Mutating a nanobody against a TIGR04255 family protein

The target was a TIGR04255 family protein from the Terrabacteria group, possibly a single domain of it: MGRTYTHPPIVEAVCEFRLSPETQWDLAIPGLLYETLRDRFPHRESRLLPELGIEQSQEGIRQEIRTSERILFFAEDRRMFIQVGPRLIAVNCLKPYPTWTQFKPIIAQTWQSLINTVVVKGIDRIGLRYINQINLA

The starting nanobody, numbered sequentially along its chain, was: QVQLVESGGGLVQAGGTLKLSCAASGSLSSFNYLAWYRQAPGKQRELVASILFDFLDSYADSVKGRFTISKDNAENTLYLRMNSLKPEDTAVYYCKASLTSSNRSYTYWGQGTQVTVSS

Co-folded model of the target and the binder:
Amino acid sequence: MGRTYTHPPIVEAVCEFRLSPETQWDLAIPGLLYETLRDRFPHRESRLLPELGIEQSQEGIRQEIRTSERILFFAEDRRMFIQVGPRLIAVNCLKPYPTWTQFKPIIAQTWQSLINTVVVKGIDRIGLRYINQINLA
Amino acid sequence: QVQLVESGGGLVQAGGTLKLSCAASGSLSSFNYLAWYRQAPGKQRELVASILFDFLDSYADSVKGRFTISKDNAENTLYLRMNSLKPEDTAVYYCKASLTSSNRSYTYWGQGTQVTVSS
Repeated sequence: MGRTYTHPPIVEAVCEFRLSPETQWDLAIPGLLYETLRDRFPHRESRLLPELGIEQSQEGIRQEIRTSERILFFAEDRRMFIQVGPRLIAVNCLKPYPTWTQFKPIIAQTWQSLINTVVVKGIDRIGLRYINQINLA
Repeated sequence: QVQLVESGGGLVQAGGTLKLSCAASGSLSSFNYLAWYRQAPGKQRELVASILFDFLDSYADSVKGRFTISKDNAENTLYLRMNSLKPEDTAVYYCKASLTSSNRSYTYWGQGTQVTVSS
């Protein structure tokens, strides 16, 4: 079951960048990312998070279950947070959800922090999950 | 299922220009990730340029200032304009489109177009 957004509080606004395996990623990277993001996201926590994904491509359907450590950078109100894992960065927002106009600058800041920190060799997955998908504009 | 078909490759002298096209059978505006990758013989496929969420353009360092990614939603076509071509740009170029809806991710690749840059 990959869907977790059925009751409040639901993480409904998520933008995820999963980098290709060729991208070099070491233990210093989360700290370097934090230094560029901490003005907006000052509070750090570590968590172990399971993940289920379903991918469909010209090569078929692939289902993955992964458990990985995440470092979370929370905004002061703890409504918005950044997730960082091995070759993974995501922007998350709980209710009330931002409009696309509000979300874009945060995505752009996060992406810019990433490319200034890591030589991105490729992107395996980029995801945007947003309030009932009606407001993806 | 979306099909991607690249065209515009060929043989060109160093310093020349090519414009690659990637025609999509579906609406390009539906994809949140559009990219050009390339693969030279004996090397790993590498990211060249990308458009993320229709507003973030990104380029590999080796092509910055020389290549431009763009798209035309009315024509459902992704483009790569390549200026000041070098022999090192010789590769098969692939377009890629990805869409994420809910917890599902859909990824499509073209079959590739050969670019050969002579010295």

Every structure and binding outcome here came from computation, and none was measured.

We began with K96W, in the binder's CDR3, where Lys96 made a hydrogen bond to the backbone of target Ile123. In the model, this mutation appeared to leave the binder far worse at binding, so the starting design remained the parent. No reliable pose emerged. A rigid indole probably could not reach the backbone as the long, flexible lysine had.

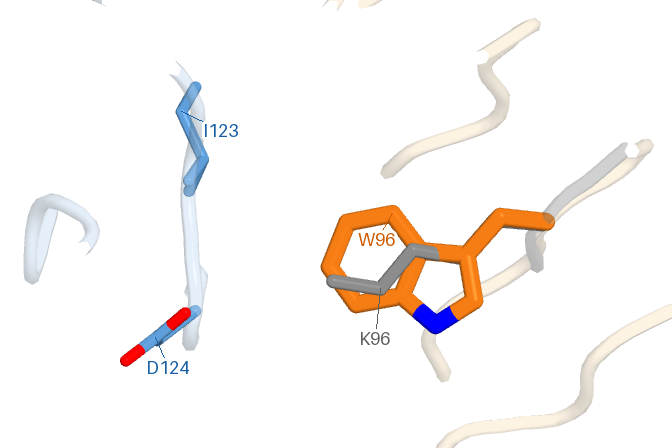
K96W laid onto the parent's pose near target Ile123 and Asp124, with the old side chain gray, the new one orange and target residues blue. The close-ups each come from a single predicted structure, whose polar contacts are dashed; the text counts only contacts that most of the models share.

Next came Y33R in CDR1, where the binder's tyrosine lay against target Ile123 and Ile126. With arginine there, the binder was predicted to grip far less well, and the parent stayed. The complex could not be placed with confidence. Two isoleucines offer a greasy surface, which plausibly suited an aromatic ring better than a charge.

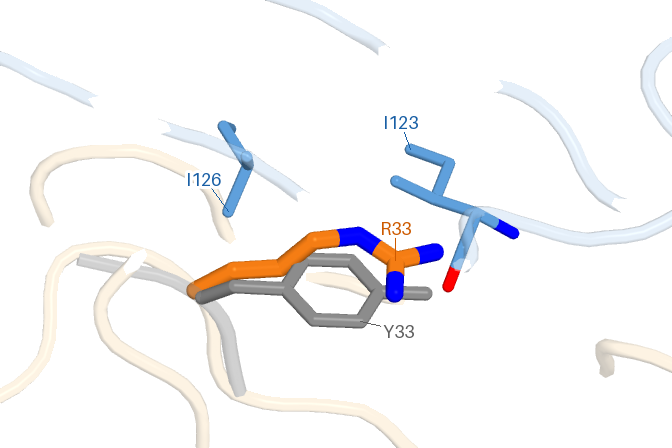
Y33R laid onto the parent's pose beside target Ile123 and Ile126.

Y33S/L56W changed that same tyrosine together with Leu56 in CDR2, which rested on Ala108 and Trp111 of a target helix. The pair was computed to hurt binding badly and was dropped. There was no dependable pose to inspect. Serine may have left the isoleucines uncovered, or tryptophan may have crowded the helix, but this mutant could not separate the two.

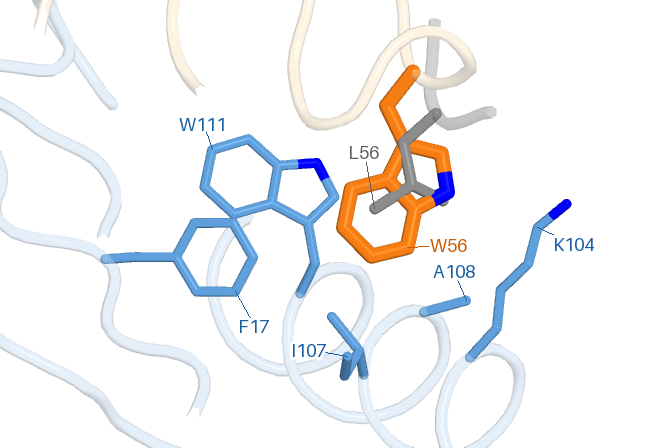
L56W among target Phe17, Lys104, Ile107, Ala108 and Trp111.

We then came to S105T in CDR3. The binder's Ser105 formed backbone-to-backbone hydrogen bonds with target Ile54 and Gln56 and touched Glu55 and Arg125. The predicted verdict was an improved binder, and it became the parent. Thr105 kept both backbone bonds and the Glu55 contact but no longer packed against Arg125, while binder Thr107 gained a hydrogen bond to Glu55. Threonine branches at its beta carbon and favors an extended backbone, which may have steadied this strand-like pairing.

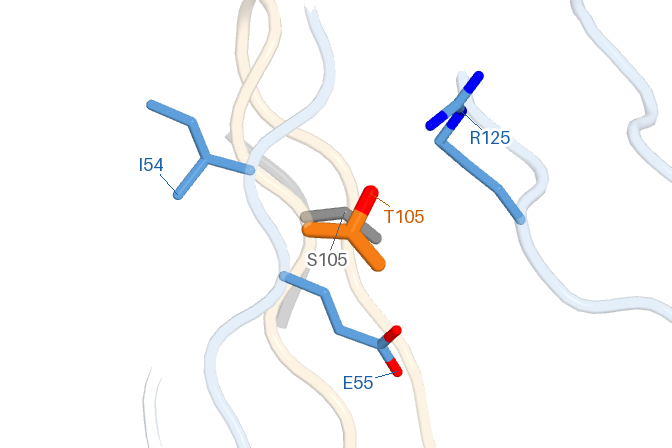
S105T next to target Ile54, Glu55 and Arg125.

F55Q/Y106H altered two of the binder's aromatic residues. Phe55 in CDR2 lay against target Trp100, Lys104 and Ile107, and Tyr106 in CDR3 against target Gln56. This mutant was expected to bind far less avidly than the parent and was set aside. It yielded no trustworthy pose. Placing a polar amide on a largely nonpolar helical patch was a plausible cost, though the histidine could also have contributed.

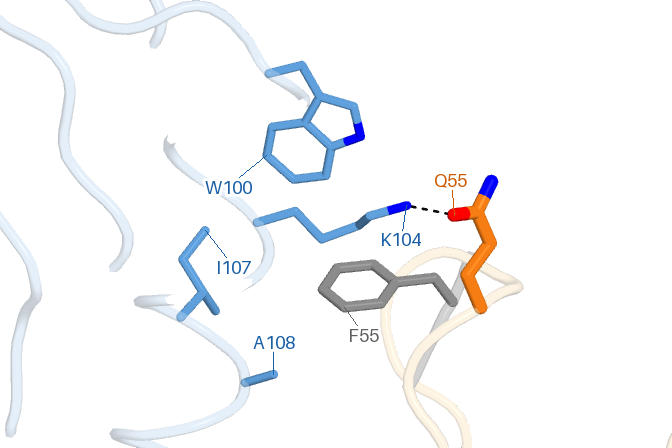
F55Q facing target Trp100, Lys104, Ile107 and Ala108.

L56Y/S102L replaced the binder's leucine on target Ala108 and Trp111, along with a CDR3 serine that only grazed target Arg129. In the model, the pair left the binder much poorer at binding, and the parent was retained. Again the pose was uncertain. Both mutants with a large ring at position 56 had now fared badly, suggesting limited room, although each carried a second mutation.

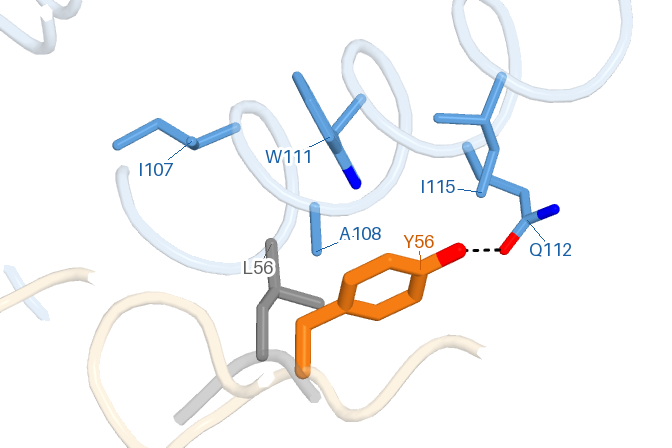
L56Y alongside target Ile107, Ala108, Trp111, Gln112 and Ile115.

N103T changed a CDR3 residue whose backbone was hydrogen-bonded to that of target Ile54. With this mutation, the computed grip was weaker, so it was not kept. The backbone bond survived. Binder Asn32 and Thr100 gained contact with target Ile126, and Leu56 with target Phe17, while binder Gln44 lost target Glu22 and Phe53 lost target Trp100. These mixed changes did not clearly explain the result.

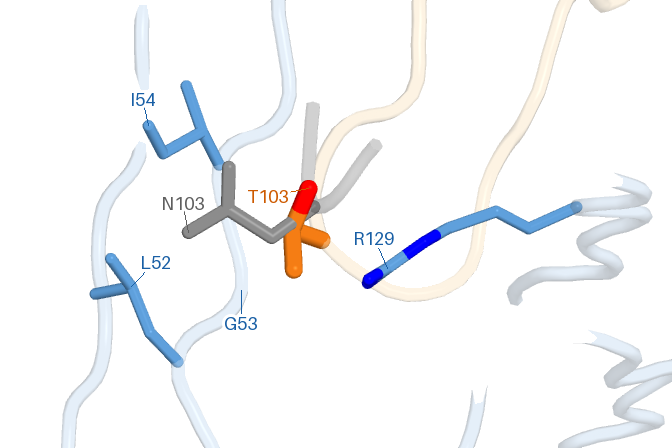
N103T near target Leu52, Gly53, Ile54 and Arg129.

Then came F53L in CDR2, where the parent's phenylalanine touched target Cys15, Phe17, Trp100, Ile126 and Gly127. The mutation was predicted to help binding, and it joined S105T in the new parent. Leu53 settled against target Phe17, Ile126 and Leu128. Binder Leu47 exchanged its backbone bond to target Lys121 for a packing contact, and the links from binder Gln44 to target Glu22 and from Thr107 to target Glu55 disappeared. A smaller, more adaptable hydrophobic side chain perhaps fitted these strands better, despite touching less of them.

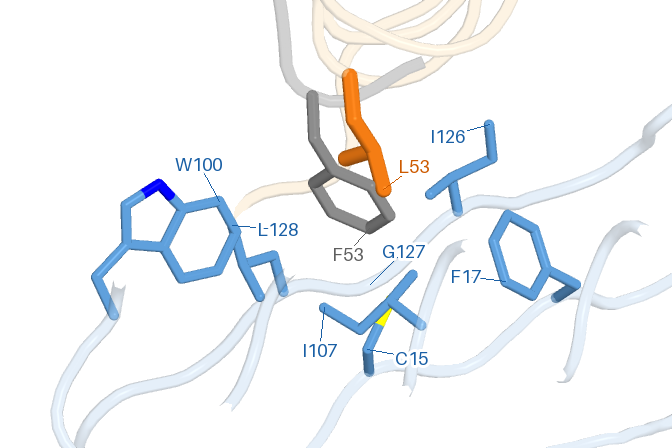
F53L amid target Cys15, Phe17, Trp100, Ile107, Ile126, Gly127 and Leu128.

Y33K/T105R replaced the binder's tyrosine on target Ile123 and Ile126, and also Thr105, which by then only brushed target Asp124 and Arg125. The model's verdict was a severely impaired binder, leaving the parent in place. No convincing pose was found. Arginine, serine and lysine at position 33 had all removed the ring from the isoleucines, a possible common cause, though Arg105 may have added its own penalty here.

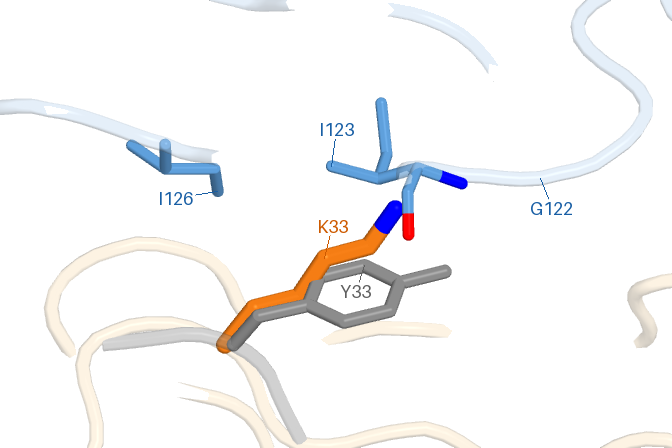
Y33K laid onto the parent's pose by target Gly122, Ile123 and Ile126.

L56V, on its own, shortened the binder side chain resting on target Ala108 and Trp111. This mutant was predicted to bind far less avidly than the parent and was discarded. It gave no reliable pose, even though valine is also hydrophobic. Together with the tryptophan and tyrosine mutants, this suggested that the site needed leucine's particular reach and shape.

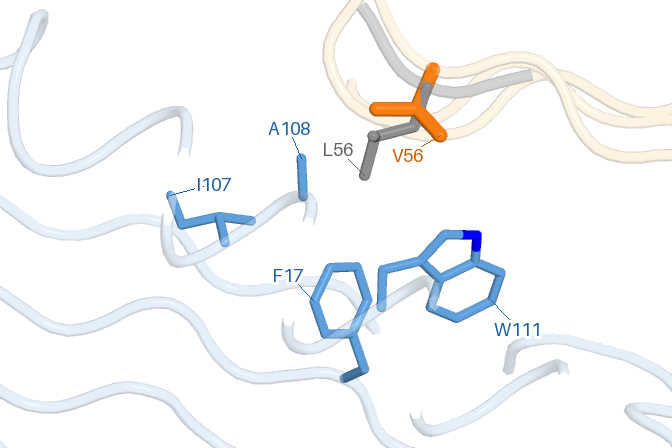
L56V laid onto the parent's pose near target Phe17, Ile107, Ala108 and Trp111.

L52S/F55Y made two changes in CDR2. Binder Leu52 contacted target Phe17, Trp111, Ile123 and Ile126, while Phe55 lay on target Trp100, Lys104 and Ile107. In the model, these mutations appeared to weaken binding greatly, and the parent stood. The binder shifted, with Ser52 retaining only Ile126 and Tyr55 just skimming Lys104. Both substitutions introduced a hydroxyl into hydrophobic packing, and either could have loosened it.

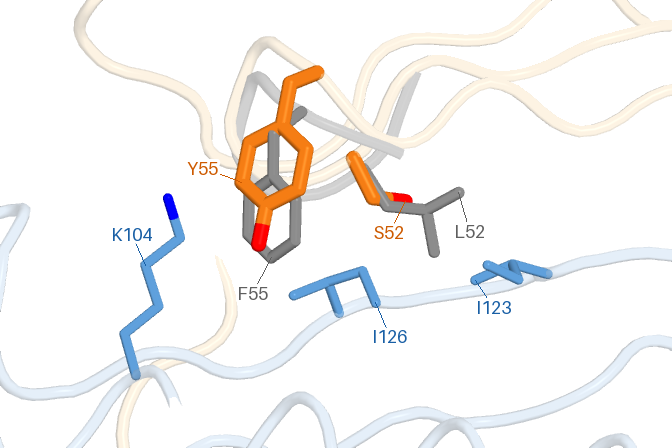
L52S/F55Y with target Lys104, Ile123 and Ile126, the parent laid onto the mutant's pose.

L53Y/Y106V changed the binder's leucine on target Phe17, Ile126 and Leu128, and its tyrosine on target Gln56. With this pair, the predicted grip was far weaker, so neither was carried forward. The pose moved, Tyr53 lost Phe17, and Val106 found no steady partner. Binder Asn32 lost its hydrogen bond to the target's Ile126 backbone, although binder residues 55 to 57 gained contacts along the helix. A bulky ring at 53 would fit the earlier preference for leucine over phenylalanine as an explanation, but the loss of Tyr106 could have mattered as much.

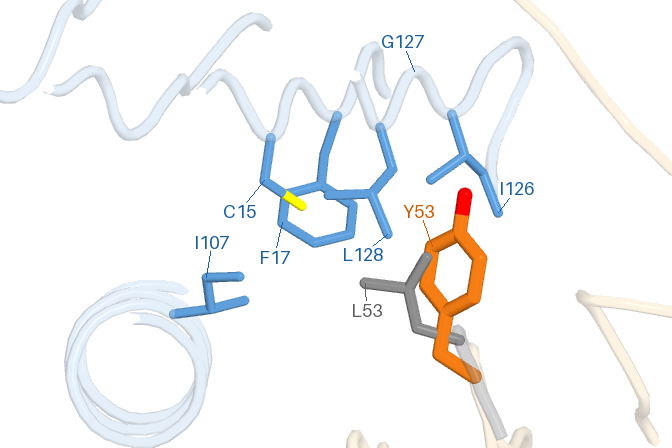
L53Y among target Cys15, Phe17, Ile107, Ile126, Gly127 and Leu128.

In S58N/T100S, the CDR2 serine had touched target Trp111, while the CDR3 threonine had packed against target Arg125 and hydrogen-bonded to the Ile126 backbone. The pair was computed to help binding and became the parent. Asn58 stayed on Trp111, and Ser100 kept the hydrogen bond while packing on Ile126 instead. Binder Ser101 gained a backbone-to-backbone bond with Ile126, whereas Asn32 lost its bond there. On the helix, binder Phe55 reached Ala108 and the Asp57 backbone bonded to Trp111. Removing a methyl group may have let CDR3 nestle closer to the strand, but neither mutation was tested alone.

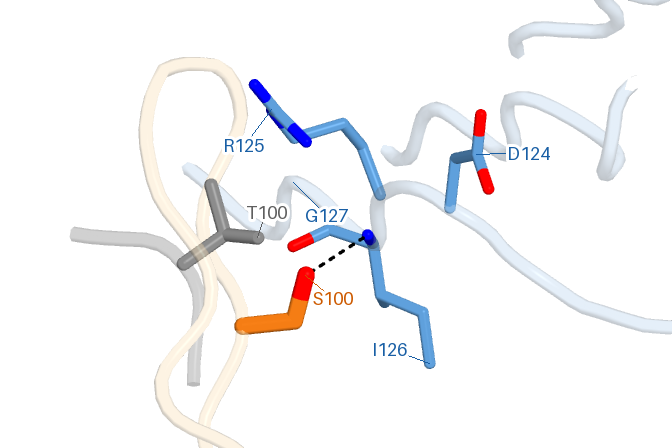
T100S beside target Asp124, Arg125, Ile126 and Gly127.

D57T changed the CDR2 aspartate whose backbone bonded to target Trp111. The predicted verdict was an equivalent binder, and the parent was kept. Thr57 made the same bond, presumably because a main-chain interaction depended little on the side chain.

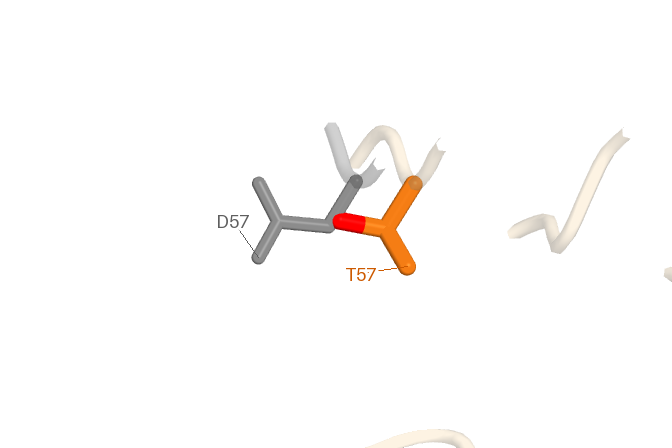
D57T, with no target residue close enough to be drawn.

L52V trimmed the binder's leucine on target Phe17, Trp111, Ile123 and Ile126. This mutant was expected to bind about as well as the parent, which again stayed. Val52 kept the two aromatic partners but lost both isoleucines. Binder Phe55 also lost target Ala108, and Ser102 lost a hydrogen bond to target Glu16. Since the serine-bearing mutant had lost the aromatic partners, nonpolar contact with them may have been the main job of this position.

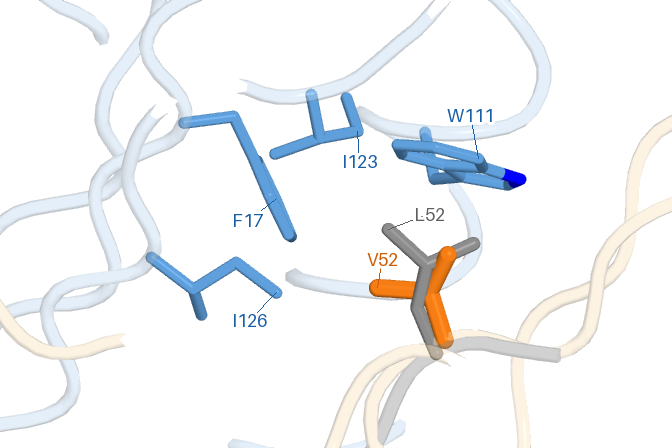
L52V near target Phe17, Trp111, Ile123 and Ile126.

The best design overall carried F53L/S58N/T100S/S105T. It had a confidently modelled interface and was predicted to bind far better than the start: QVQLVESGGGLVQAGGTLKLSCAASGSLSSFNYLAWYRQAPGKQRELVASILLDFLDNYADSVKGRFTISKDNAENTLYLRMNSLKPEDTAVYYCKASLSSSNRTYTYWGQGTQVTVSS

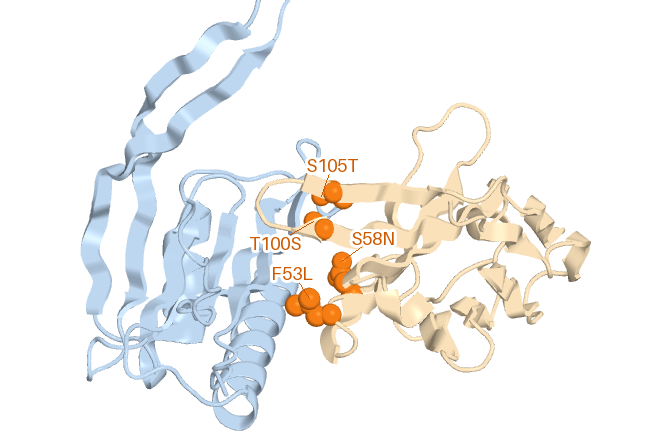
The whole final complex, with the target pale blue, the binder pale orange and the side chains that differ from the start as orange spheres.

So what did this target want? The predictions favored hydrophobic side chains of the right size over its Phe17, Trp111, Ile123 and Ile126 and the neighboring helical surface. On the binder, that meant tyrosine at 33, leucine or valine at 52, leucine over phenylalanine at 53, and leucine at 56. Phe55 also seemed worth keeping, although it was only changed in double mutants.

In CDR3, the predictions favored retaining Lys96 and Asn103, with threonine at 105 and serine at 100, the latter tested only alongside Asn58. In the final model, small polar residues supplied the hydrogen bonds: Ser100 and Ser101 to the target's Ile126 backbone, Thr105 to its Asp124 backbone, and Ser102 to its Glu16, Arg125 and Arg129. Position 57 accepted either aspartate or threonine. The changes to avoid, by these predictions, were a charge at 33, tryptophan at 96 and valine at 56, and, less certainly, large rings at 56 or polar groups at 52, 53 and 55.